# Shaping a minibinder against Centromere protein X

A phenylalanine closes the chain of our target, Centromere protein X from Percomorphaceae, and its ring belongs to a broad, largely hydrophobic binding site. Against that site we had an 82-residue minibinder with four helices.

The target: MTNPYAERQVSHSGVNMAEKNEDIGFKKDTISKLLSSFFKEDKTRLSGDAVLLVAEMLKVFVREAAVRSQKQAASEDCDQVDIEHFEKILPQLLMDF

The starting binder: PKEPIKRIGKIMVDVPKKDLRENPSEEKRAQLRAAEEAYEELEAIDDDDDNDDEAVDLLLKILLSVLYALHPAFFRAVAAAQ

The predicted pose of the binder on its target:
Amino acid sequence: MTNPYAERQVSHSGVNMAEKNEDIGFKKDTISKLLSSFFKEDKTRLSGDAVLLVAEMLKVFVREAAVRSQKQAASEDCDQVDIEHFEKILPQLLMDF
Amino acid sequence: PKEPIKRIGKIMVDVPKKDLRENPSEEKRAQLRAAEEAYEELEAIDDDDDNDDEAVDLLLKILLSVLYALHPAFFRAVAAAQ
Repeated sequence: MTNPYAERQVSHSGVNMAEKNEDIGFKKDTISKLLSSFFKEDKTRLSGDAVLLVAEMLKVFVREAAVRSQKQAASEDCDQVDIEHFEKILPQLLMDF
Repeated sequence: PKEPIKRIGKIMVDVPKKDLRENPSEEKRAQLRAAEEAYEELEAIDDDDDNDDEAVDLLLKILLSVLYALHPAFFRAVAAAQ
């Protein structure tokens, strides 16, 4: 069993953060459909390895988002990470990835 | 209750818009168009309905399209792994 911990919410706000990439671990069908559209293949042969690679990439993304959001909250003297912290770090995270 | 998701989607789409203006590419433009279309669908979702799964799927689509636009080498490597 892969560690789903990295796919969890980026913040512990409990309402809005839970929806950001929370279901990545069980969204293989969604990832598969999206990959098929990107690669324009006759999709019946989309590799399970390709889906797993993208799923692992998304886990890394979510983990990094959580780390940066926590640092952002700390820099603002906040006790809790909130969605606004994620919103602030998101542009640079997208560029750095 | 979908307002934060829509805000995040907007932020995601805006990033490659700036990058595309500075570094034009047909590949980036195609992926940005896909992200913009998914965002338009996300914005159209009724906040009152129980369509949270649809909203999350659209946000994931936006994220993947944006990451493809910004970092196409990774997605080409994924294609080669097929």

Every verdict on binding here, like every structure, was computed rather than measured.

Binder helix 1 lay along the target from Ile83 to Met95, and helix 2 touched target Phe38. Helix 3 crossed target Leu34, Phe61 and that terminal Phe97, while helix 4 met Phe39, Ala50 and Val54. Every replacement was made in the binder, always on the best design so far.

## Trial 1: Asp19 to Tyr, Val78 to Tyr

Asp19, in helix 1, had no steady partner, while Val78, in helix 4, rested against target Phe39, Ala50 and Val54. In our computational screen, the two tyrosines were predicted to weaken binding and were dropped. Tyr78 met target Leu53, Val54 and Met57, the binder shifted, and its Arg7 lost a salt bridge to target Glu87. The ring may have been too large for valine's place.

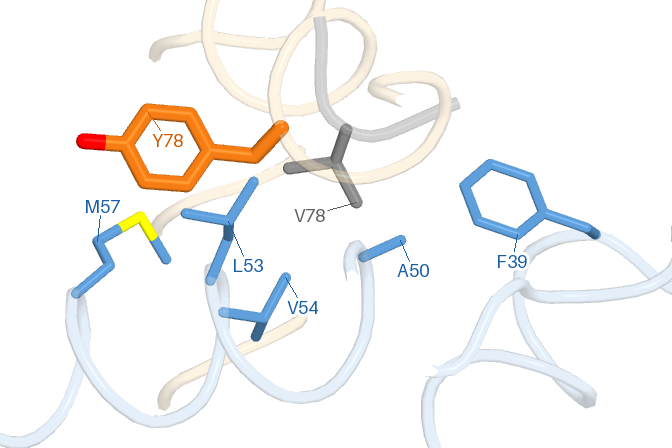
Val78 to Tyr, with the old side chain gray, the new one orange, and target Phe39, Ala50, Leu53, Val54 and Met57 blue. In every panel, a dashed line is a polar contact in that particular model; some don't hold up in repeat predictions, and the text doesn't count them.

## Trial 2: Leu59 to Asn, Leu70 to Phe, Gln82 to Asn

In helix 3, Leu59 made no lasting contact and Leu70 touched target Leu94 and Met95. The terminal Gln82 met target Leu46 and Ser47. All told, the variant was predicted to bind far more weakly, and was discarded. No reliable pose emerged, so contacts could not explain why.

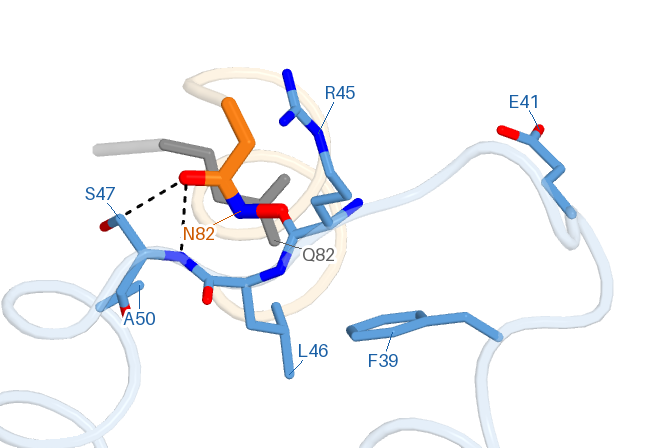
Gln82 to Asn, near target Phe39, Leu46 and Ser47.

## Trial 3: Ile8 to Ser, Val56 to Phe

Ile8, in helix 1, lay against target Ile83 and Phe86; Val56, in helix 3, grazed target Lys27. As a variant of the best design so far, this was predicted to be about equally effective, and was not adopted. Ser8 brushed target Phe86, Glu87 and Leu90, and Phe56 skimmed Asp23. Apparently position 8 could tolerate a smaller side chain.

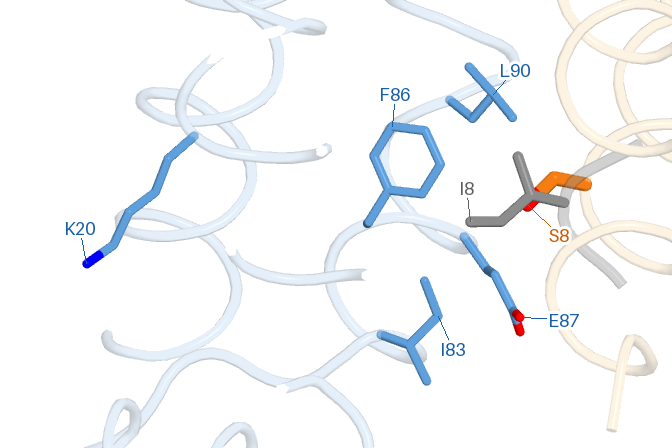
Ile8 to Ser, with target Ile83, Phe86, Glu87 and Leu90.

## Trial 4: Gln31 to Phe, Phe75 to Tyr

Gln31 in helix 2 and Phe75 in helix 4 both leaned on target Phe38. Provided both replacements were present, the binder's hold was predicted to tighten, and both were carried forward. Phe31 met target Phe38, Tyr75 met Phe39, and the binder's Ala81 backbone gained a hydrogen bond to target Ser47. Pairing aromatic rings plausibly helped, though neither replacement was tested alone.

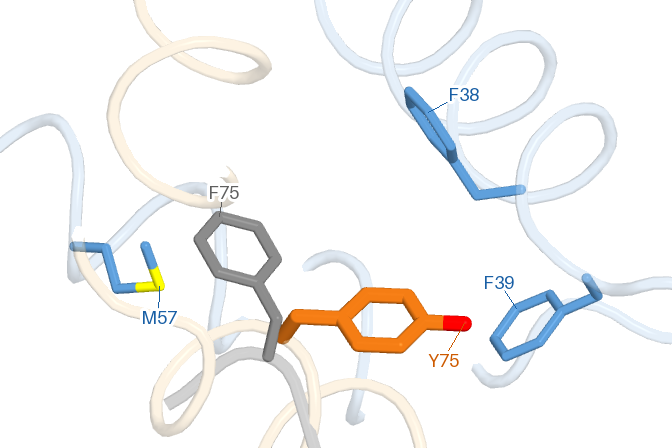
Phe75 to Tyr, beside target Phe38, Phe39 and Met57.

## Trial 5: Val66 to Thr, Ala81 to Leu

Val66, in helix 3, touched target Leu94. Ala81, near the end of helix 4, touched target Asp49 and Ala50 besides bonding to Ser47. Our screen predicted that the pair would strengthen binding, so both stayed. Thr66 kept its partner, while Leu81 kept alanine's contacts and added target Leu53. That longer hydrophobic reach seemed the likelier contributor.

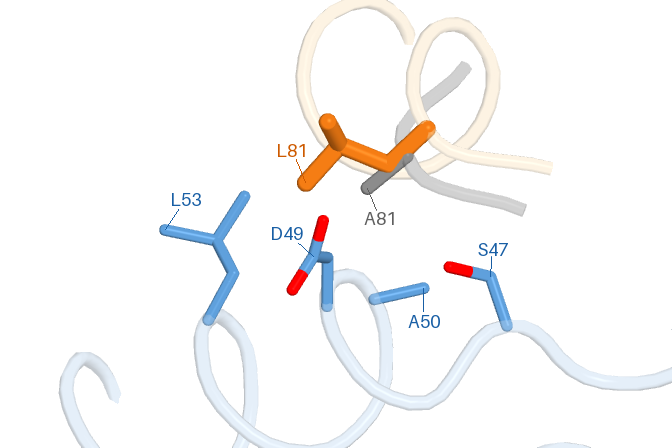
Ala81 to Leu, with target Ser47, Asp49, Ala50 and Leu53.

## Trial 6: Tyr68 to Leu, Leu81 to Ala, Gln82 to Asn

Tyr68, in helix 3, sat on target Phe38, and Leu81 covered Asp49, Ala50 and Leu53. Gln82 now touched target Phe39, Leu46 and Ala50 and bonded to the Ser47 backbone. Altogether, the variant bound more weakly in the prediction and was set aside. Leu68 still met target Phe38, but Ala81 lost Asp49 and Leu53, and Asn82 lost Phe39. Shorter side chains probably left this patch less well covered.

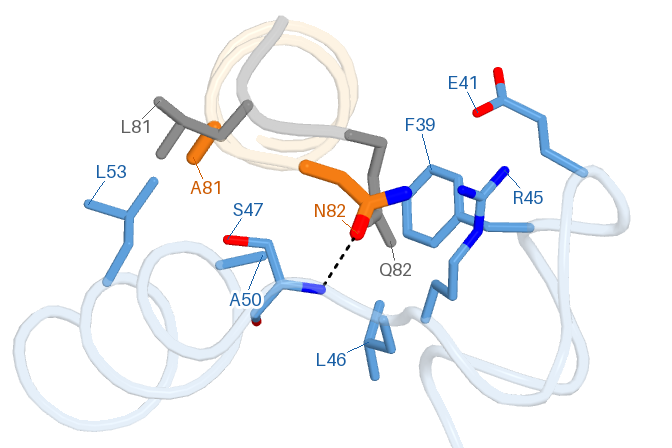
Gln82 to Asn and Leu81 to Ala, near target Phe39, Ser47, Ala50 and Leu53.

## Trial 7: Asp57 to Gln, His71 to Val

Asp57, in helix 3, grazed target Thr30. His71, in the following loop, hydrogen-bonded to the backbone of target Leu94 and touched Met95 and Phe97. Compared with the best design so far, this was a weaker predicted binder and was not kept. Gln57 had no steady partner, and Val71 retained only target Phe97. Valine's side chain cannot form a hydrogen bond, which may account for part of the loss.

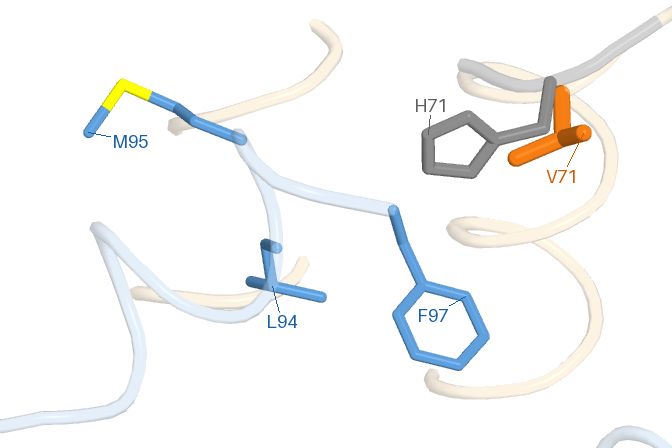
His71 to Val, beside target Leu94, Met95 and Phe97.

## Trial 8: Ile8 to Trp, Met12 to Ile, Lys61 to Val

Ile8 now nestled among target Ile83, Phe86, Glu87 and Leu90. Met12, a turn along, shared Leu90, and Lys61 in helix 3 touched target Leu34. With these replacements present, the binder's hold was predicted to loosen greatly, and none was retained. The binder could not be placed with confidence. Crowding by tryptophan was one possible cause.

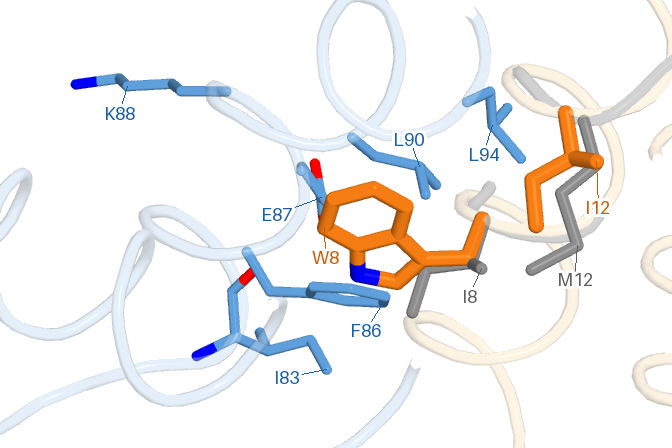
Ile8 to Trp and Met12 to Ile, laid onto the earlier pose near target Phe86, Leu90 and Leu94.

## Trial 9: His71 to Arg, Phe74 to Lys

His71 engaged target Leu94, Met95 and Phe97, while Phe74, in helix 4, touched Met57. In our screen, the pair was predicted to leave binding about unchanged, and was not taken up. Arg71 hydrogen-bonded to the backbone of target Met95, and Lys74 to that of Phe97, against which it also rested. These bonds to the target's tail may have offset the lost packing.

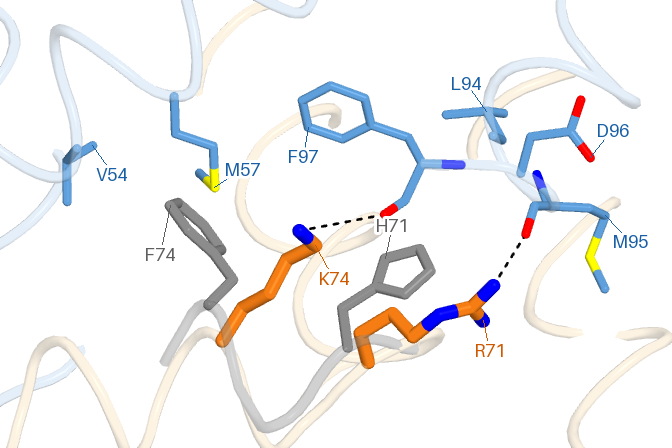
His71 to Arg and Phe74 to Lys, with target Met57, Leu94, Met95 and Phe97.

## Trial 10: His71 to Ser, Leu81 to Ala

Again His71 held the target's tail, and Leu81 reached target Asp49, Ala50 and Leu53. All told, the variant was computed to bind more weakly and was dropped. Ser71 bonded to the backbone of target Phe97 but lacked histidine's packing. Ala81 kept its backbone bond but lay against Ala50 alone, and binder Gln82 lost its bond to target Ser47. Either shortened side chain could have been responsible.

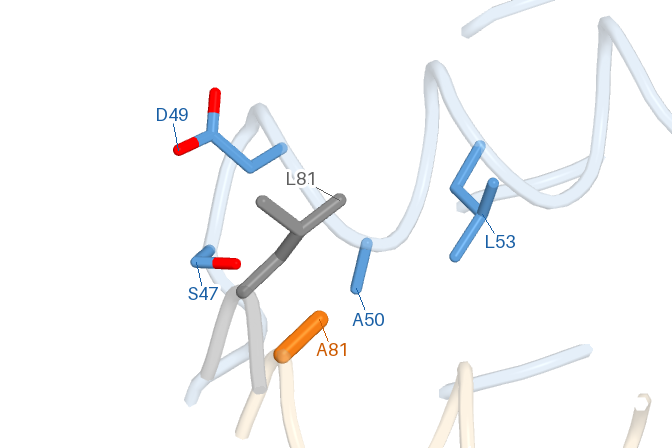
Leu81 to Ala, facing target Ser47, Asp49, Ala50 and Leu53.

## Trial 11: Ile8 to Lys, Ala77 to Ile

Ile8 sat among target Ile83, Phe86, Glu87 and Leu90; Ala77, in helix 4, just reached target Leu53. As a variant of the best design so far, this was a far weaker predicted binder and was rejected. There was no trustworthy pose to inspect, but placing lysine's charge among mostly hydrophobic neighbors could have been costly.

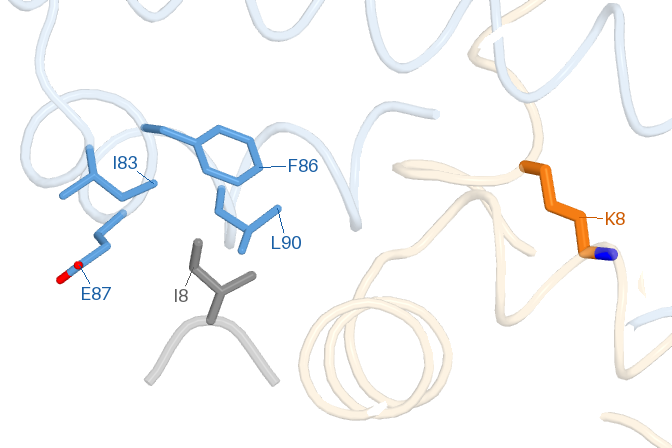
Ile8 to Lys, laid onto the earlier pose among target Ile83, Phe86, Glu87 and Leu90.

## Trial 12: Asp57 to Glu, Leu63 to Asp

Asp57 skimmed target Thr30, and Leu63, midway along helix 3, pressed against target Leu58 and Phe61. With both replacements in place, the modelled hold loosened sharply, and neither was kept. Glu57 rested on target Thr30, while Asp63 retained only Phe61. The likely penalty was stripping water from a carboxylate to set it against a hydrophobic surface.

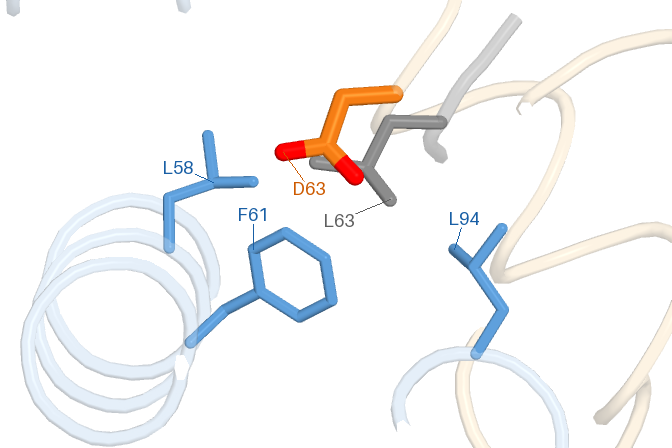
Leu63 to Asp, with target Leu58, Phe61 and Leu94.

## Trial 13: Arg7 to Met, Val15 to Leu

In helix 1, Arg7 formed the salt bridge to target Glu87, and Val15 fitted against target Pro91, Leu94 and Met95. Our screen predicted that the pair would weaken binding greatly, and it was discarded. The pose was too uncertain to read. Losing the charge pair, crowding at position 15, or both might have unseated the helix.

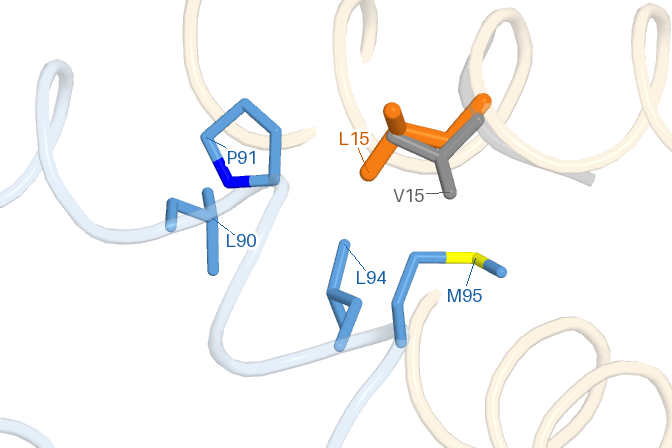
Val15 to Leu, laid onto the earlier pose beside target Pro91, Leu94 and Met95.

## Trial 14: Ile8 to Phe, His71 to Val, Gln82 to Val

Ile8 occupied the patch around target Phe86, while His71 and Gln82 bonded to the target backbone at Leu94 and Ser47. Overall, the variant was expected to bind far more weakly and went no further. It yielded no dependable pose. Added bulk at position 8 and the removal of two hydrogen-bonding side chains were all plausible causes.

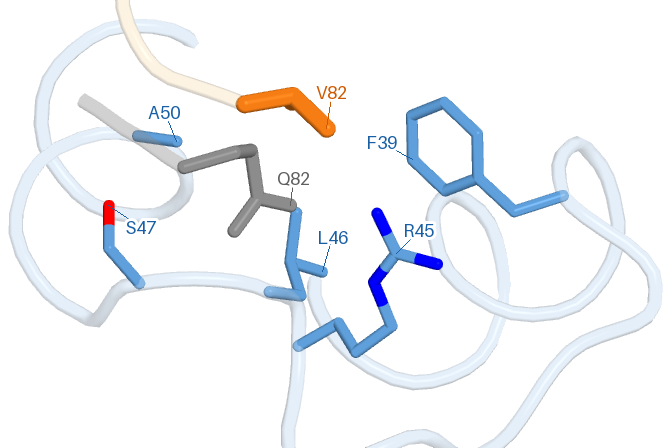
Gln82 to Val, near target Phe39, Arg45, Leu46 and Ser47.

## Trial 15: Val15 to Glu, Leu63 to Ala, Ala77 to Val

Val15 touched target Pro91, Leu94 and Met95, Leu63 touched Leu58 and Phe61, and Ala77 grazed Leu53. Beside the best design so far, this was a much weaker predicted binder, and was left behind. Glu15 lost target Met95, Ala63 had no steady contact, and Val77 still only grazed Leu53. A charge on one hydrophobic patch and a gap at another probably both hurt.

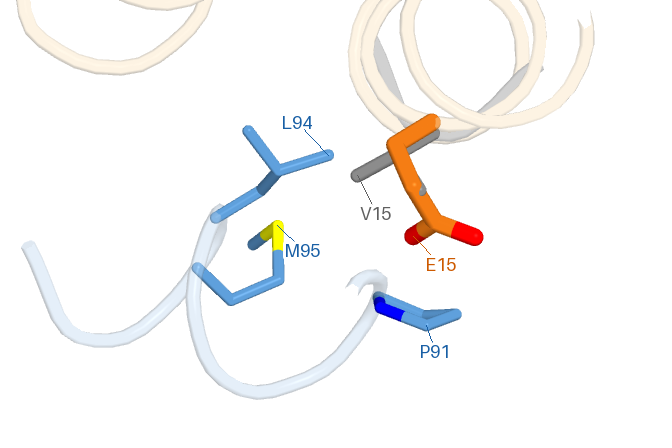
Val15 to Glu, against target Pro91, Leu94 and Met95.

## Trial 16: Ala34 to Met, Ile62 to Thr, Tyr68 to Phe

Ala34, in helix 2, scarcely reached target Phe38. In helix 3, Ile62 had no stable partner and Tyr68 lay on that same phenylalanine. Provided all three replacements were present, the hold was predicted to tighten, and they were carried forward. Binder Met34 and Phe68 both settled against target Phe38, while Thr62 stayed unengaged. Fuller enclosure of that ring may have helped, though the credit could not be divided.

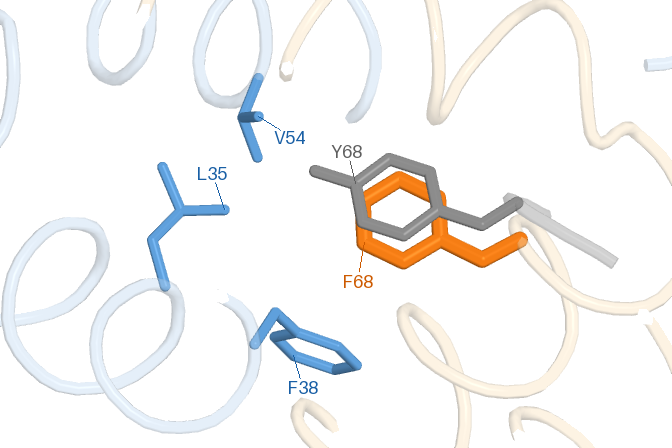
Tyr68 to Phe, with target Leu35, Phe38 and Val54.

## Trial 17: Leu60 to Phe, Phe68 to Pro, Tyr75 to Val

Leu60, in helix 3, touched target Phe26 and Leu34; Phe68 and Tyr75 met target Phe38 and Phe39, respectively. In our screen, the trio was predicted to weaken binding severely, and was dropped. Phe60 met target Leu34 and Leu58, but Pro68 and Val75 found no steady partners. Losing the aromatic pairings probably mattered, and proline may also have distorted helix 3.

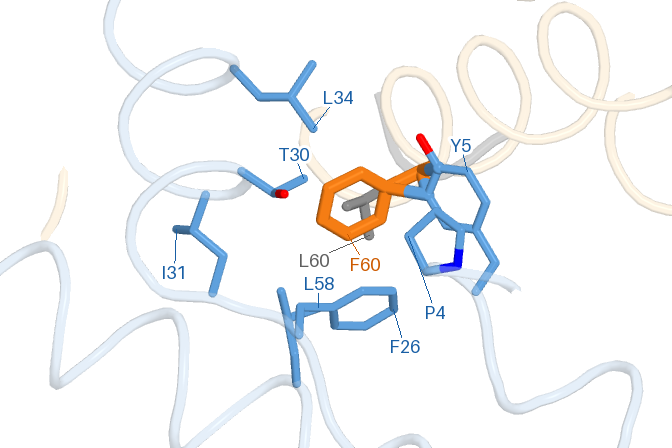
Leu60 to Phe, among target Phe26, Thr30, Leu34 and Leu58.

## The final design and what this target wants

The best design came from trial 16 and was predicted to bind far better than the start. It carried Gln31 to Phe, Ala34 to Met, Ile62 to Thr, Val66 to Thr, Tyr68 to Phe, Phe75 to Tyr and Ala81 to Leu.

Its sequence: PKEPIKRIGKIMVDVPKKDLRENPSEEKRAFLRMAEEAYEELEAIDDDDDNDDEAVDLLLKTLLSTLFALHPAFYRAVAALQ

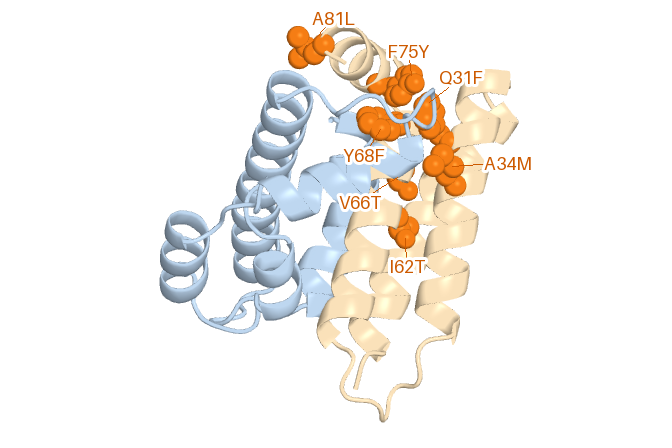
The final complex, with the target pale blue, the binder pale orange, and side chains that differ from the start as orange spheres.

So what should we take away? Replacements always came in groups, so lessons about single positions remain inferences. The predictions favored surrounding target Phe38 with aromatic or long hydrophobic side chains at binder positions 31, 34 and 68, setting Tyr75 against target Phe39, and reaching target Leu53 with Leu81. Binder leucines 60, 63, 64, 67 and 70 covered the hydrophobic middle, while Ile8, Ile11 and Val15 followed the target's last helical stretch.

At the edges, the predictions favored keeping binder Arg7 opposite target Glu87, and His71 and Gln82 where they combined packing with hydrogen bonds to the target backbone. Arginine at 71 was tolerated alongside lysine at 74.

They disfavored designs with bulky rings at binder positions 8 or 78, charges at 8, 15 or 63, proline at 68, or shortened side chains at 63, 71, 75, 81 and 82.